Interviewer: The target is flavodoxin/nitric oxide synthase from Mesotoga: MPRVVVLSKSRYGSSEKHATWIAEELEADLFAADSFDGKKFHSYECVVFGGSLYASELIGINVTNENFETLRNKKVVLISVGTSPARPEVLEEIKLKNLTPEMICHAEFHYLRGALTSIN

The starting minibinder is: MTRAEERAEEYREAIESGEITPAEFVLAALFLLIVYPALNGESPEAREAFDFLDELYEDGDVDPEEALEIVFAVKNGTFDLDEWRRRRR

In silico complex, binder last:
Amino acid sequence: MPRVVVLSKSRYGSSEKHATWIAEELEADLFAADSFDGKKFHSYECVVFGGSLYASELIGINVTNENFETLRNKKVVLISVGTSPARPEVLEEIKLKNLTPEMICHAEFHYLRGALTSIN
Amino acid sequence: MTRAEERAEEYREAIESGEITPAEFVLAALFLLIVYPALNGESPEAREAFDFLDELYEDGDVDPEEALEIVFAVKNGTFDLDEWRRRRR
Repeated sequence: MPRVVVLSKSRYGSSEKHATWIAEELEADLFAADSFDGKKFHSYECVVFGGSLYASELIGINVTNENFETLRNKKVVLISVGTSPARPEVLEEIKLKNLTPEMICHAEFHYLRGALTSIN
Repeated sequence: MTRAEERAEEYREAIESGEITPAEFVLAALFLLIVYPALNGESPEAREAFDFLDELYEDGDVDPEEALEIVFAVKNGTFDLDEWRRRRR
């Protein structure tokens, strides 16, 4: 099985049951994106990044951009969570603001709208 | 008890205690429905499951236990969109 790492944009050490659940279901290691040592990417075949947008910025995404040469041979999935409807122009703005051209071409990018709501 | 039933009980407690909101839990389910086929190969069932759950999520009509059940159905290869639509009619 491929070795997977999940990077999340969160306060390190905070209780985040959703991130833990995601990593457990993927049998992945879990790290906070803003404290992850990019040299560790060598140990993984698959990298999953999940982060919330603040003013169209994906905080913590730079560790992936700065390590493209290591990541170019690996599966990279990037998921952003924001409050805006998933319009093509919004998605494009997020990509251009946060990713290098090389990463845009290489990574699988997704957007989830997560601002809401009451549940039950 | 199946793995899905064990997980459901675990996350029901987390929701009741306030460690995770129902919305956060369903968003994590949508996350998994994106990532699982990206890592394991394309899955028409995963795409159907994502669209079904995402539509419920956009409408604010979500149930964390349903979200979990859907994720495990996709992982087990047993997700059936027609069955899920009949359940929700």

All structures and binding outcomes here are predicted, not measured.

In the first step, how does the binder variant E19F/A28N/V35I fare against the starting design?

Designer: It is predicted to fare worse, so the start remains our working design. I35 adds the target's I79 to its contacts, but F19 only grazes the target's K17, which E19 rested against. N28 hydrogen-bonds to the target's H18 and loses I22. A polar group may fit poorly in that largely hydrophobic spot, though its effect isn't isolated.

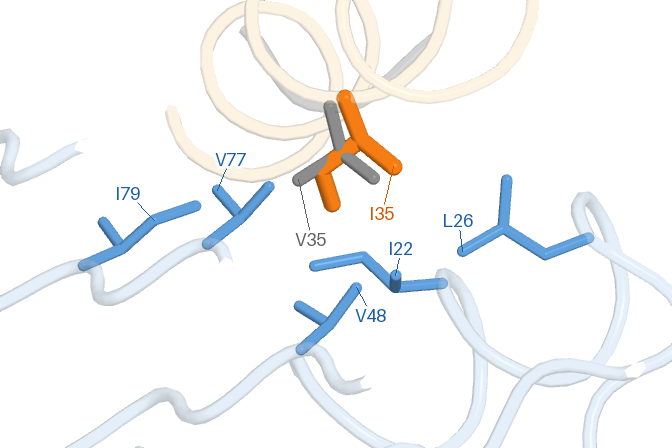
V35I is shown near target L26, V48 and I79, with the old side chain gray, the new one orange and target residues blue. In every panel, a dashed line is a polar contact in that particular model; a bond that most other predictions lack is treated as absent in the text.

Interviewer: Suppose I20M/F25L/A38I/Y57E goes in. What happens to binding?

Designer: Predicted binding decreases, and these are dropped. I38 reaches the target's V77 and E108, and E57 hydrogen-bonds to its A115 backbone. But M20 loosens against target H18, the pose shifts, and binder A29 and L68 lose target W21. Those losses may outweigh the gains.

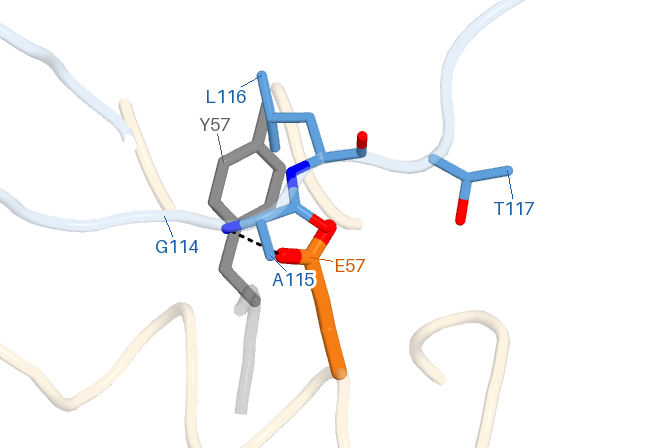
Y57E is shown near target A115 and L116, with the old binder laid onto the new pose.

Interviewer: Would you rate E19D/L32Y/E58Q/V62T positive, negative or null for affinity?

Designer: Negative, by the prediction. The binder's L32 lies against the target's W21, I22, E25 and L26, while tyrosine keeps only the last two, perhaps because its ring fits less well. Neutral Q58 also gives up a salt bridge to target R113. The working design stands.

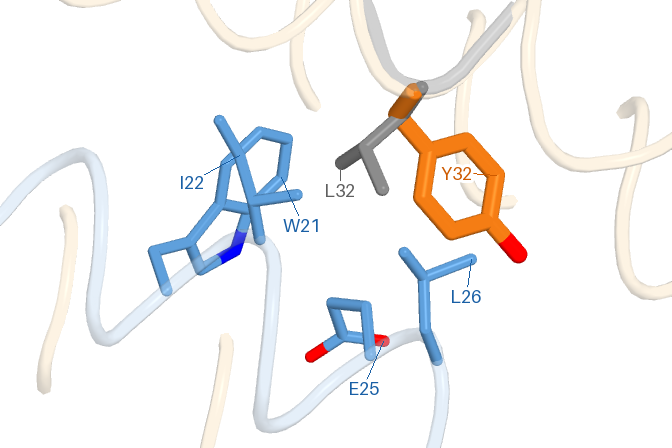
L32Y is shown with target W21, I22, E25 and L26.

Interviewer: Which binds more strongly, P22L/F25L/F72Y or the working design?

Designer: The variant is predicted to be stronger and becomes the working design. In the binder's fourth helix, Y72 still lies against the target's E25 and now hydrogen-bonds to both W21 and E25. L25 keeps touching target W21, and L22 has no lasting contact. The added hydroxyl is a plausible cause, but all three changed together.

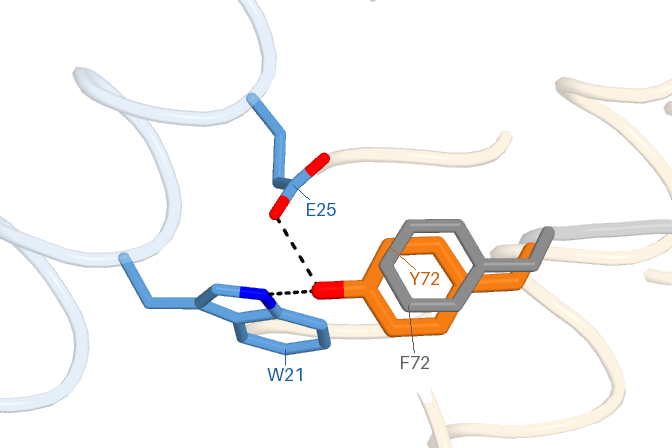
F72Y is shown with target W21 and E25.

Interviewer: How does R3K/E24V/A38P compare?

Designer: Far worse in the prediction, so it is discarded. It has no reliable pose to inspect. Beforehand, binder R3 forms a salt bridge with target E24, and the binder's own E24 hydrogen-bonds to target S14. Valine's side chain cannot make that bond, and proline may disturb the second helix.

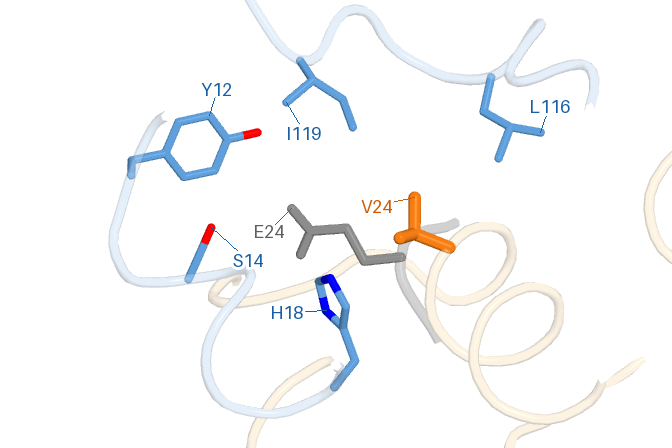
E24V is shown on the earlier design's pose, near target S14 and H18.

Interviewer: What does L30A/F31H/A38G do to binding?

Designer: Modelled binding falls sharply, and none of it is kept. H31 touches the same target residues as phenylalanine, I22, V48, G50 and I79, but a polar ring probably suits that greasy pocket poorly. A30 nearly loses target L112, and glycine may loosen the helix carrying all three.

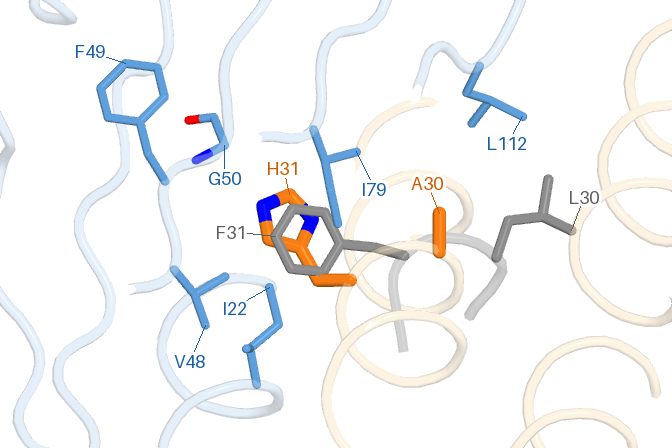
F31H and L30A are shown with target I22, V48, I79 and L112.

Interviewer: Is A23I/I34M/F50V/Y57E positive, negative or null?

Designer: Most likely negative for computed affinity, so it is set aside. M34 keeps the target's H110 and L112 but loses I79, and V50 no longer reaches L112. I23 and E57 offer little contact in return. Thinner hydrophobic cover over the target's strands could explain it.

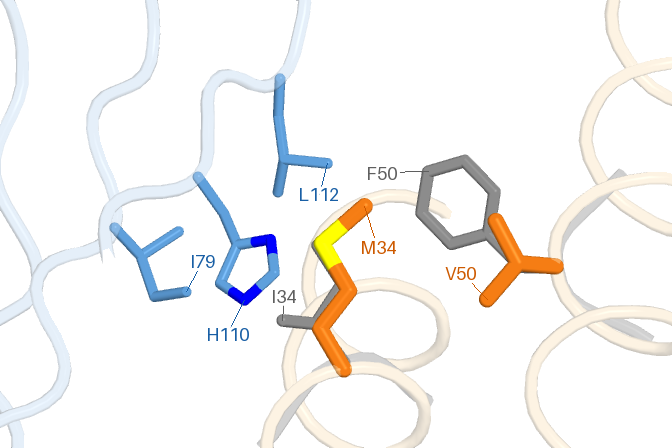
I34M and F50V are shown with target I79, H110 and L112.

Interviewer: How does E10N/A23L/L27F/Y57Q rank against the working design?

Designer: The working design is predicted to bind far more strongly, and stays. N10 removes the charge that paired with target K17, and a phenyl ring may be too bulky where L27 met target G114. The variant can't be placed with confidence, so these are guesses.

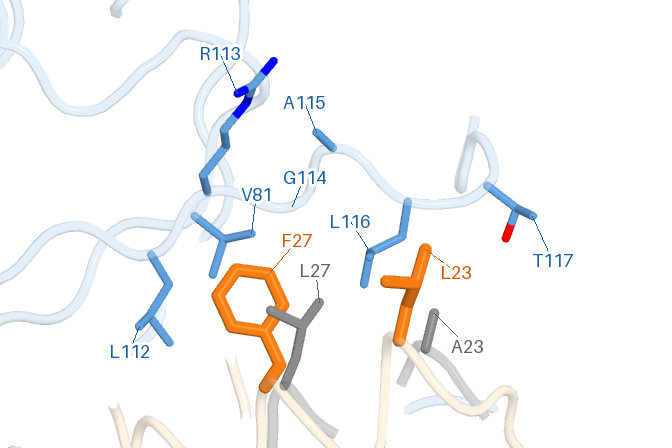
L27F and A23L are shown on the earlier design's pose, near target V81, L112 and G114.

Interviewer: How does A38Y/L39I/L68V fare?

Designer: About equally in the prediction, so it isn't adopted. Y38 spreads over the target's K75, V77, E108 and H110, hydrogen-bonding to the last. I39 gains target P2 but loses C46 and V48, while V68 still touches target W21. Gains and losses may cancel.

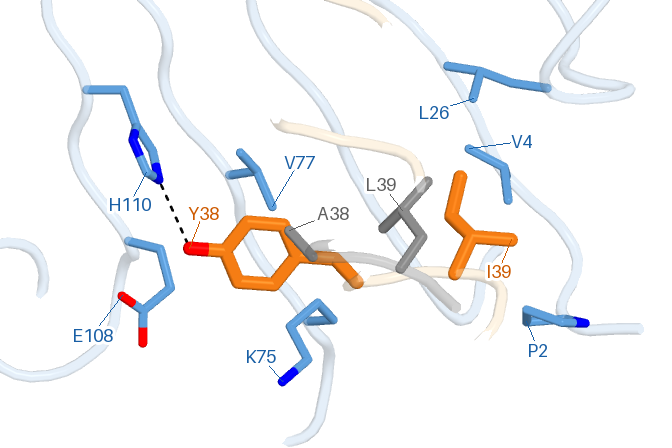
L39I and A38Y are shown with target P2, V4, V77 and H110.

Interviewer: What happens with A23L/A28V/I34H/L68M?

Designer: Binding is expected to drop steeply, and the working design holds. V28 and M68 both lose the target's W21. H34 hydrogen-bonds to target H110 but gives up I79, and binder E10 loses its salt bridge to target K17. New contacts, including L23 against target L116, apparently don't compensate.

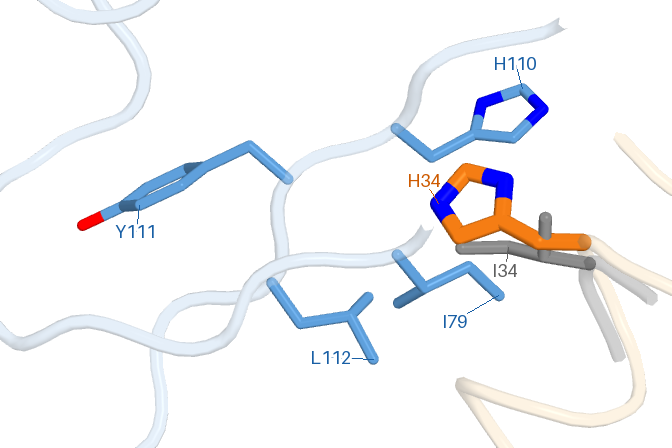
I34H is shown with target I79, H110 and L112.

Interviewer: How would you rate F31N/L32K/L39F for affinity?

Designer: Strongly negative, as predicted, so it goes no further. No trustworthy pose emerges. The binder's F31 and L32 cover hydrophobic target residues, I22 among them, where burying an amide and a charge is probably costly. F39 might also crowd the space leucine fills among target V4, L26, C46 and V48.

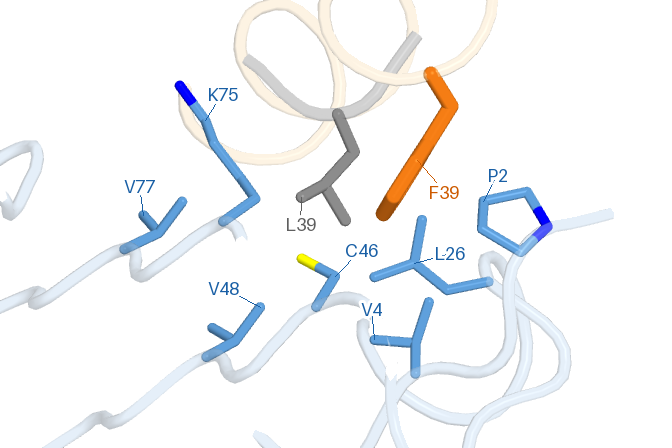
L39F is shown with target V4, L26, C46 and V48.

Interviewer: Which is stronger, R7I/N40Y/L68V or the working design?

Designer: The variant appears stronger in the prediction, and all three replacements carry forward. N40 had no stable contact, whereas Y40 rests on the target's P2 and hydrogen-bonds to its L26 backbone, plausibly extending the second helix's grip. I7 and V68 both stay on target W21. The gain comes despite losing R7's salt bridges to target E24 and E25.

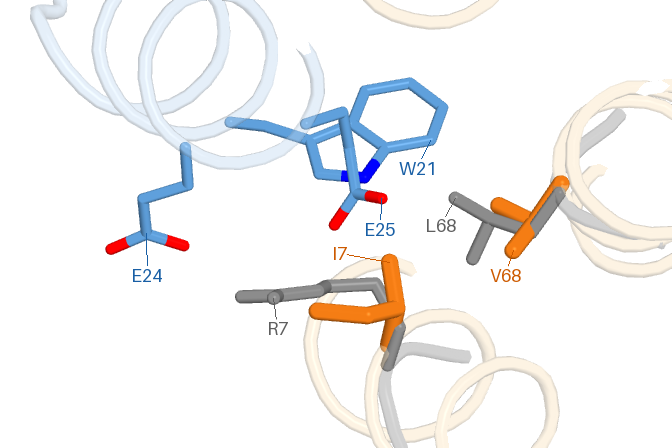
R7I and L68V are shown with target W21, E24 and E25.

Interviewer: How does I34V/V35R/E58D fare against that design?

Designer: It is predicted to fare far worse and is rejected. V35 sat against the target's L26, V48 and I79; arginine holds none of them, probably being too long and too charged for that patch. The shorter V34 loses target I79 and L112 and only brushes H110. Binder position 58 has no lasting contact either way.

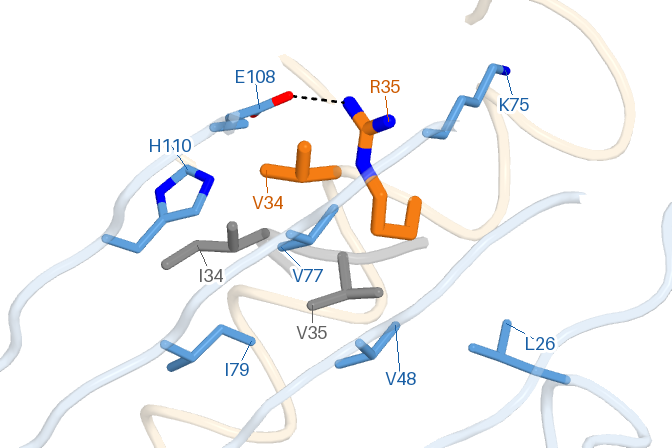
V35R and I34V are shown with target L26, V48, I79 and H110.

Interviewer: If V35P/L39V/F50W/E58I is introduced, what happens to binding?

Designer: Computed binding decreases, so nothing changes. P35 retains only the target's V48, and V39 only its V4, while W50 moves from target L112 to H110. The hydrophobic patch seems less well filled, and proline may strain the helix.

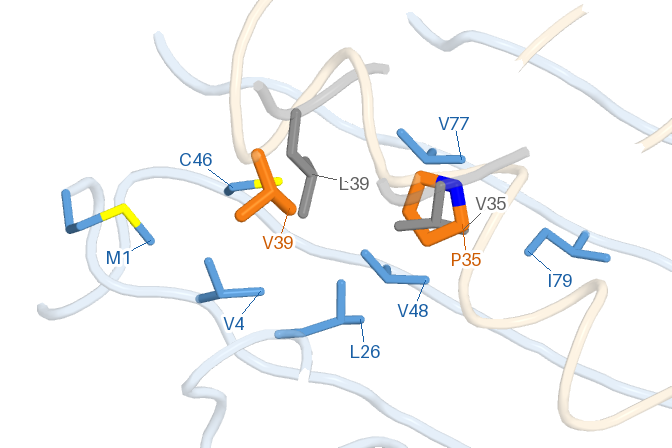
L39V and V35P are shown with target V4, L26, C46 and V48.

Interviewer: Positive, negative or null for F31W/I34E/A38G?

Designer: Strongly negative for predicted affinity, and it is left behind. E34 hydrogen-bonds to the target's H110, but loses I79 and L112 and sits near E108, whose like charge probably repels it. The larger W31 loses target V48, and G38 makes no steady contact.

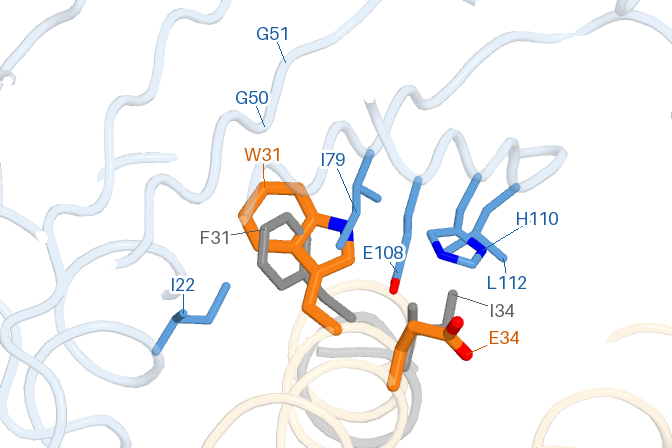
F31W and I34E are shown with target I22, I79, E108 and H110.

Interviewer: Where does E19D/A29V/F50Y/Y57H rank?

Designer: It is predicted to bind more strongly and becomes the working design. V29 and Y50 keep the target's W21 and L112, respectively, with slightly larger side chains. H57 touches target T117 instead of L116, and D19 stays marginal. Binder Y11 trades a hydrogen bond to the target's K17 backbone for one to H18. These small shifts don't clearly explain the gain.

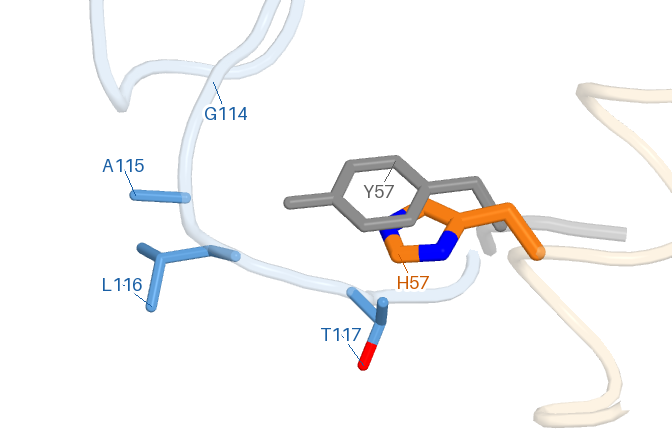
Y57H is shown with target L116 and T117.

Interviewer: How does I20Q/L27V/Y36D/Y72N do?

Designer: Far worse, by the prediction, so it isn't kept. With no dependable pose, only the old contacts offer clues. I20 lay on the target's S14, K17 and H18, L27 on its V81, L112 and G114, Y36 on its L26, and Y72 on its W21 and E25. Smaller or more polar side chains may weaken all four sites.

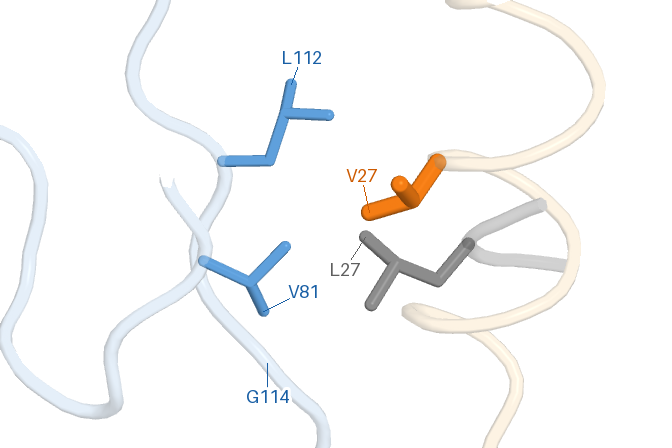
L27V is shown with target V81, L112 and G114.

Interviewer: What happens to binding with I20E/L25N/L39V?

Designer: Modelled binding decreases greatly, and the working design stays. E20 loses isoleucine's hold on the target's S14, K17 and H18. V39 keeps only target C46, probably lacking leucine's reach. Binder position 25 makes only glancing contact before and after.

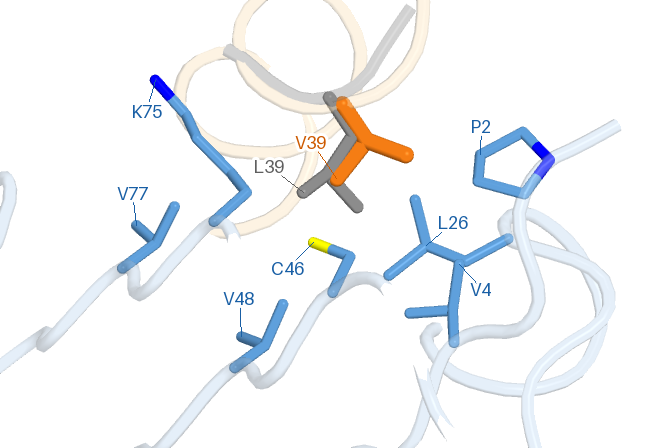
L39V is shown with target V4, L26, C46 and V48.

Interviewer: Which design is best overall?

Designer: The one carrying R7I/E19D/P22L/F25L/A29V/N40Y/F50Y/Y57H/L68V/F72Y. It is predicted to be far better than the start, with a confidently modelled interface: MTRAEEIAEEYREAIESGDITLAELVLAVLFLLIVYPALYGESPEAREAYDFLDELHEDGDVDPEEAVEIVYAVKNGTFDLDEWRRRRR

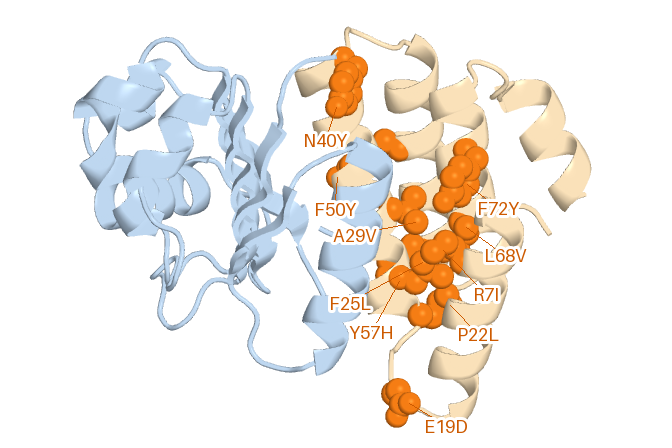
The final complex is shown with the target pale blue, the binder pale orange and side chains that differ from the start as orange spheres.

Interviewer: What does this target want from a binder?

Designer: The predictions favor a hydrophobic face on the binder's second helix. F31 fills the pocket around target I22, V48 and I79. L32, V35 and L39 surround target L26, while L27 and I34 cover its L112. The target's W21 is enclosed by the binder's small or aliphatic I7, A28, V29, V68 and V71, together with Y11, and binder I20 lies along the same target helix.

At the edges, they favor tyrosines that both pack and hydrogen-bond: Y11 to target H18, Y40 to the target's L26 backbone, and Y72 to target W21 and E25. Charges fit there too, with binder R3, E10 and K75 pairing with target E24, K17 and E25.

They disfavor polar or charged side chains at binder positions 20, 31, 32, 34 and 35, shortening L39 to valine, and proline or glycine in the second helix. Because replacements came in groups, each preference is an inference, but variants that gained a hydrogen bond while giving up core hydrophobic packing repeatedly fared worse in the predictions.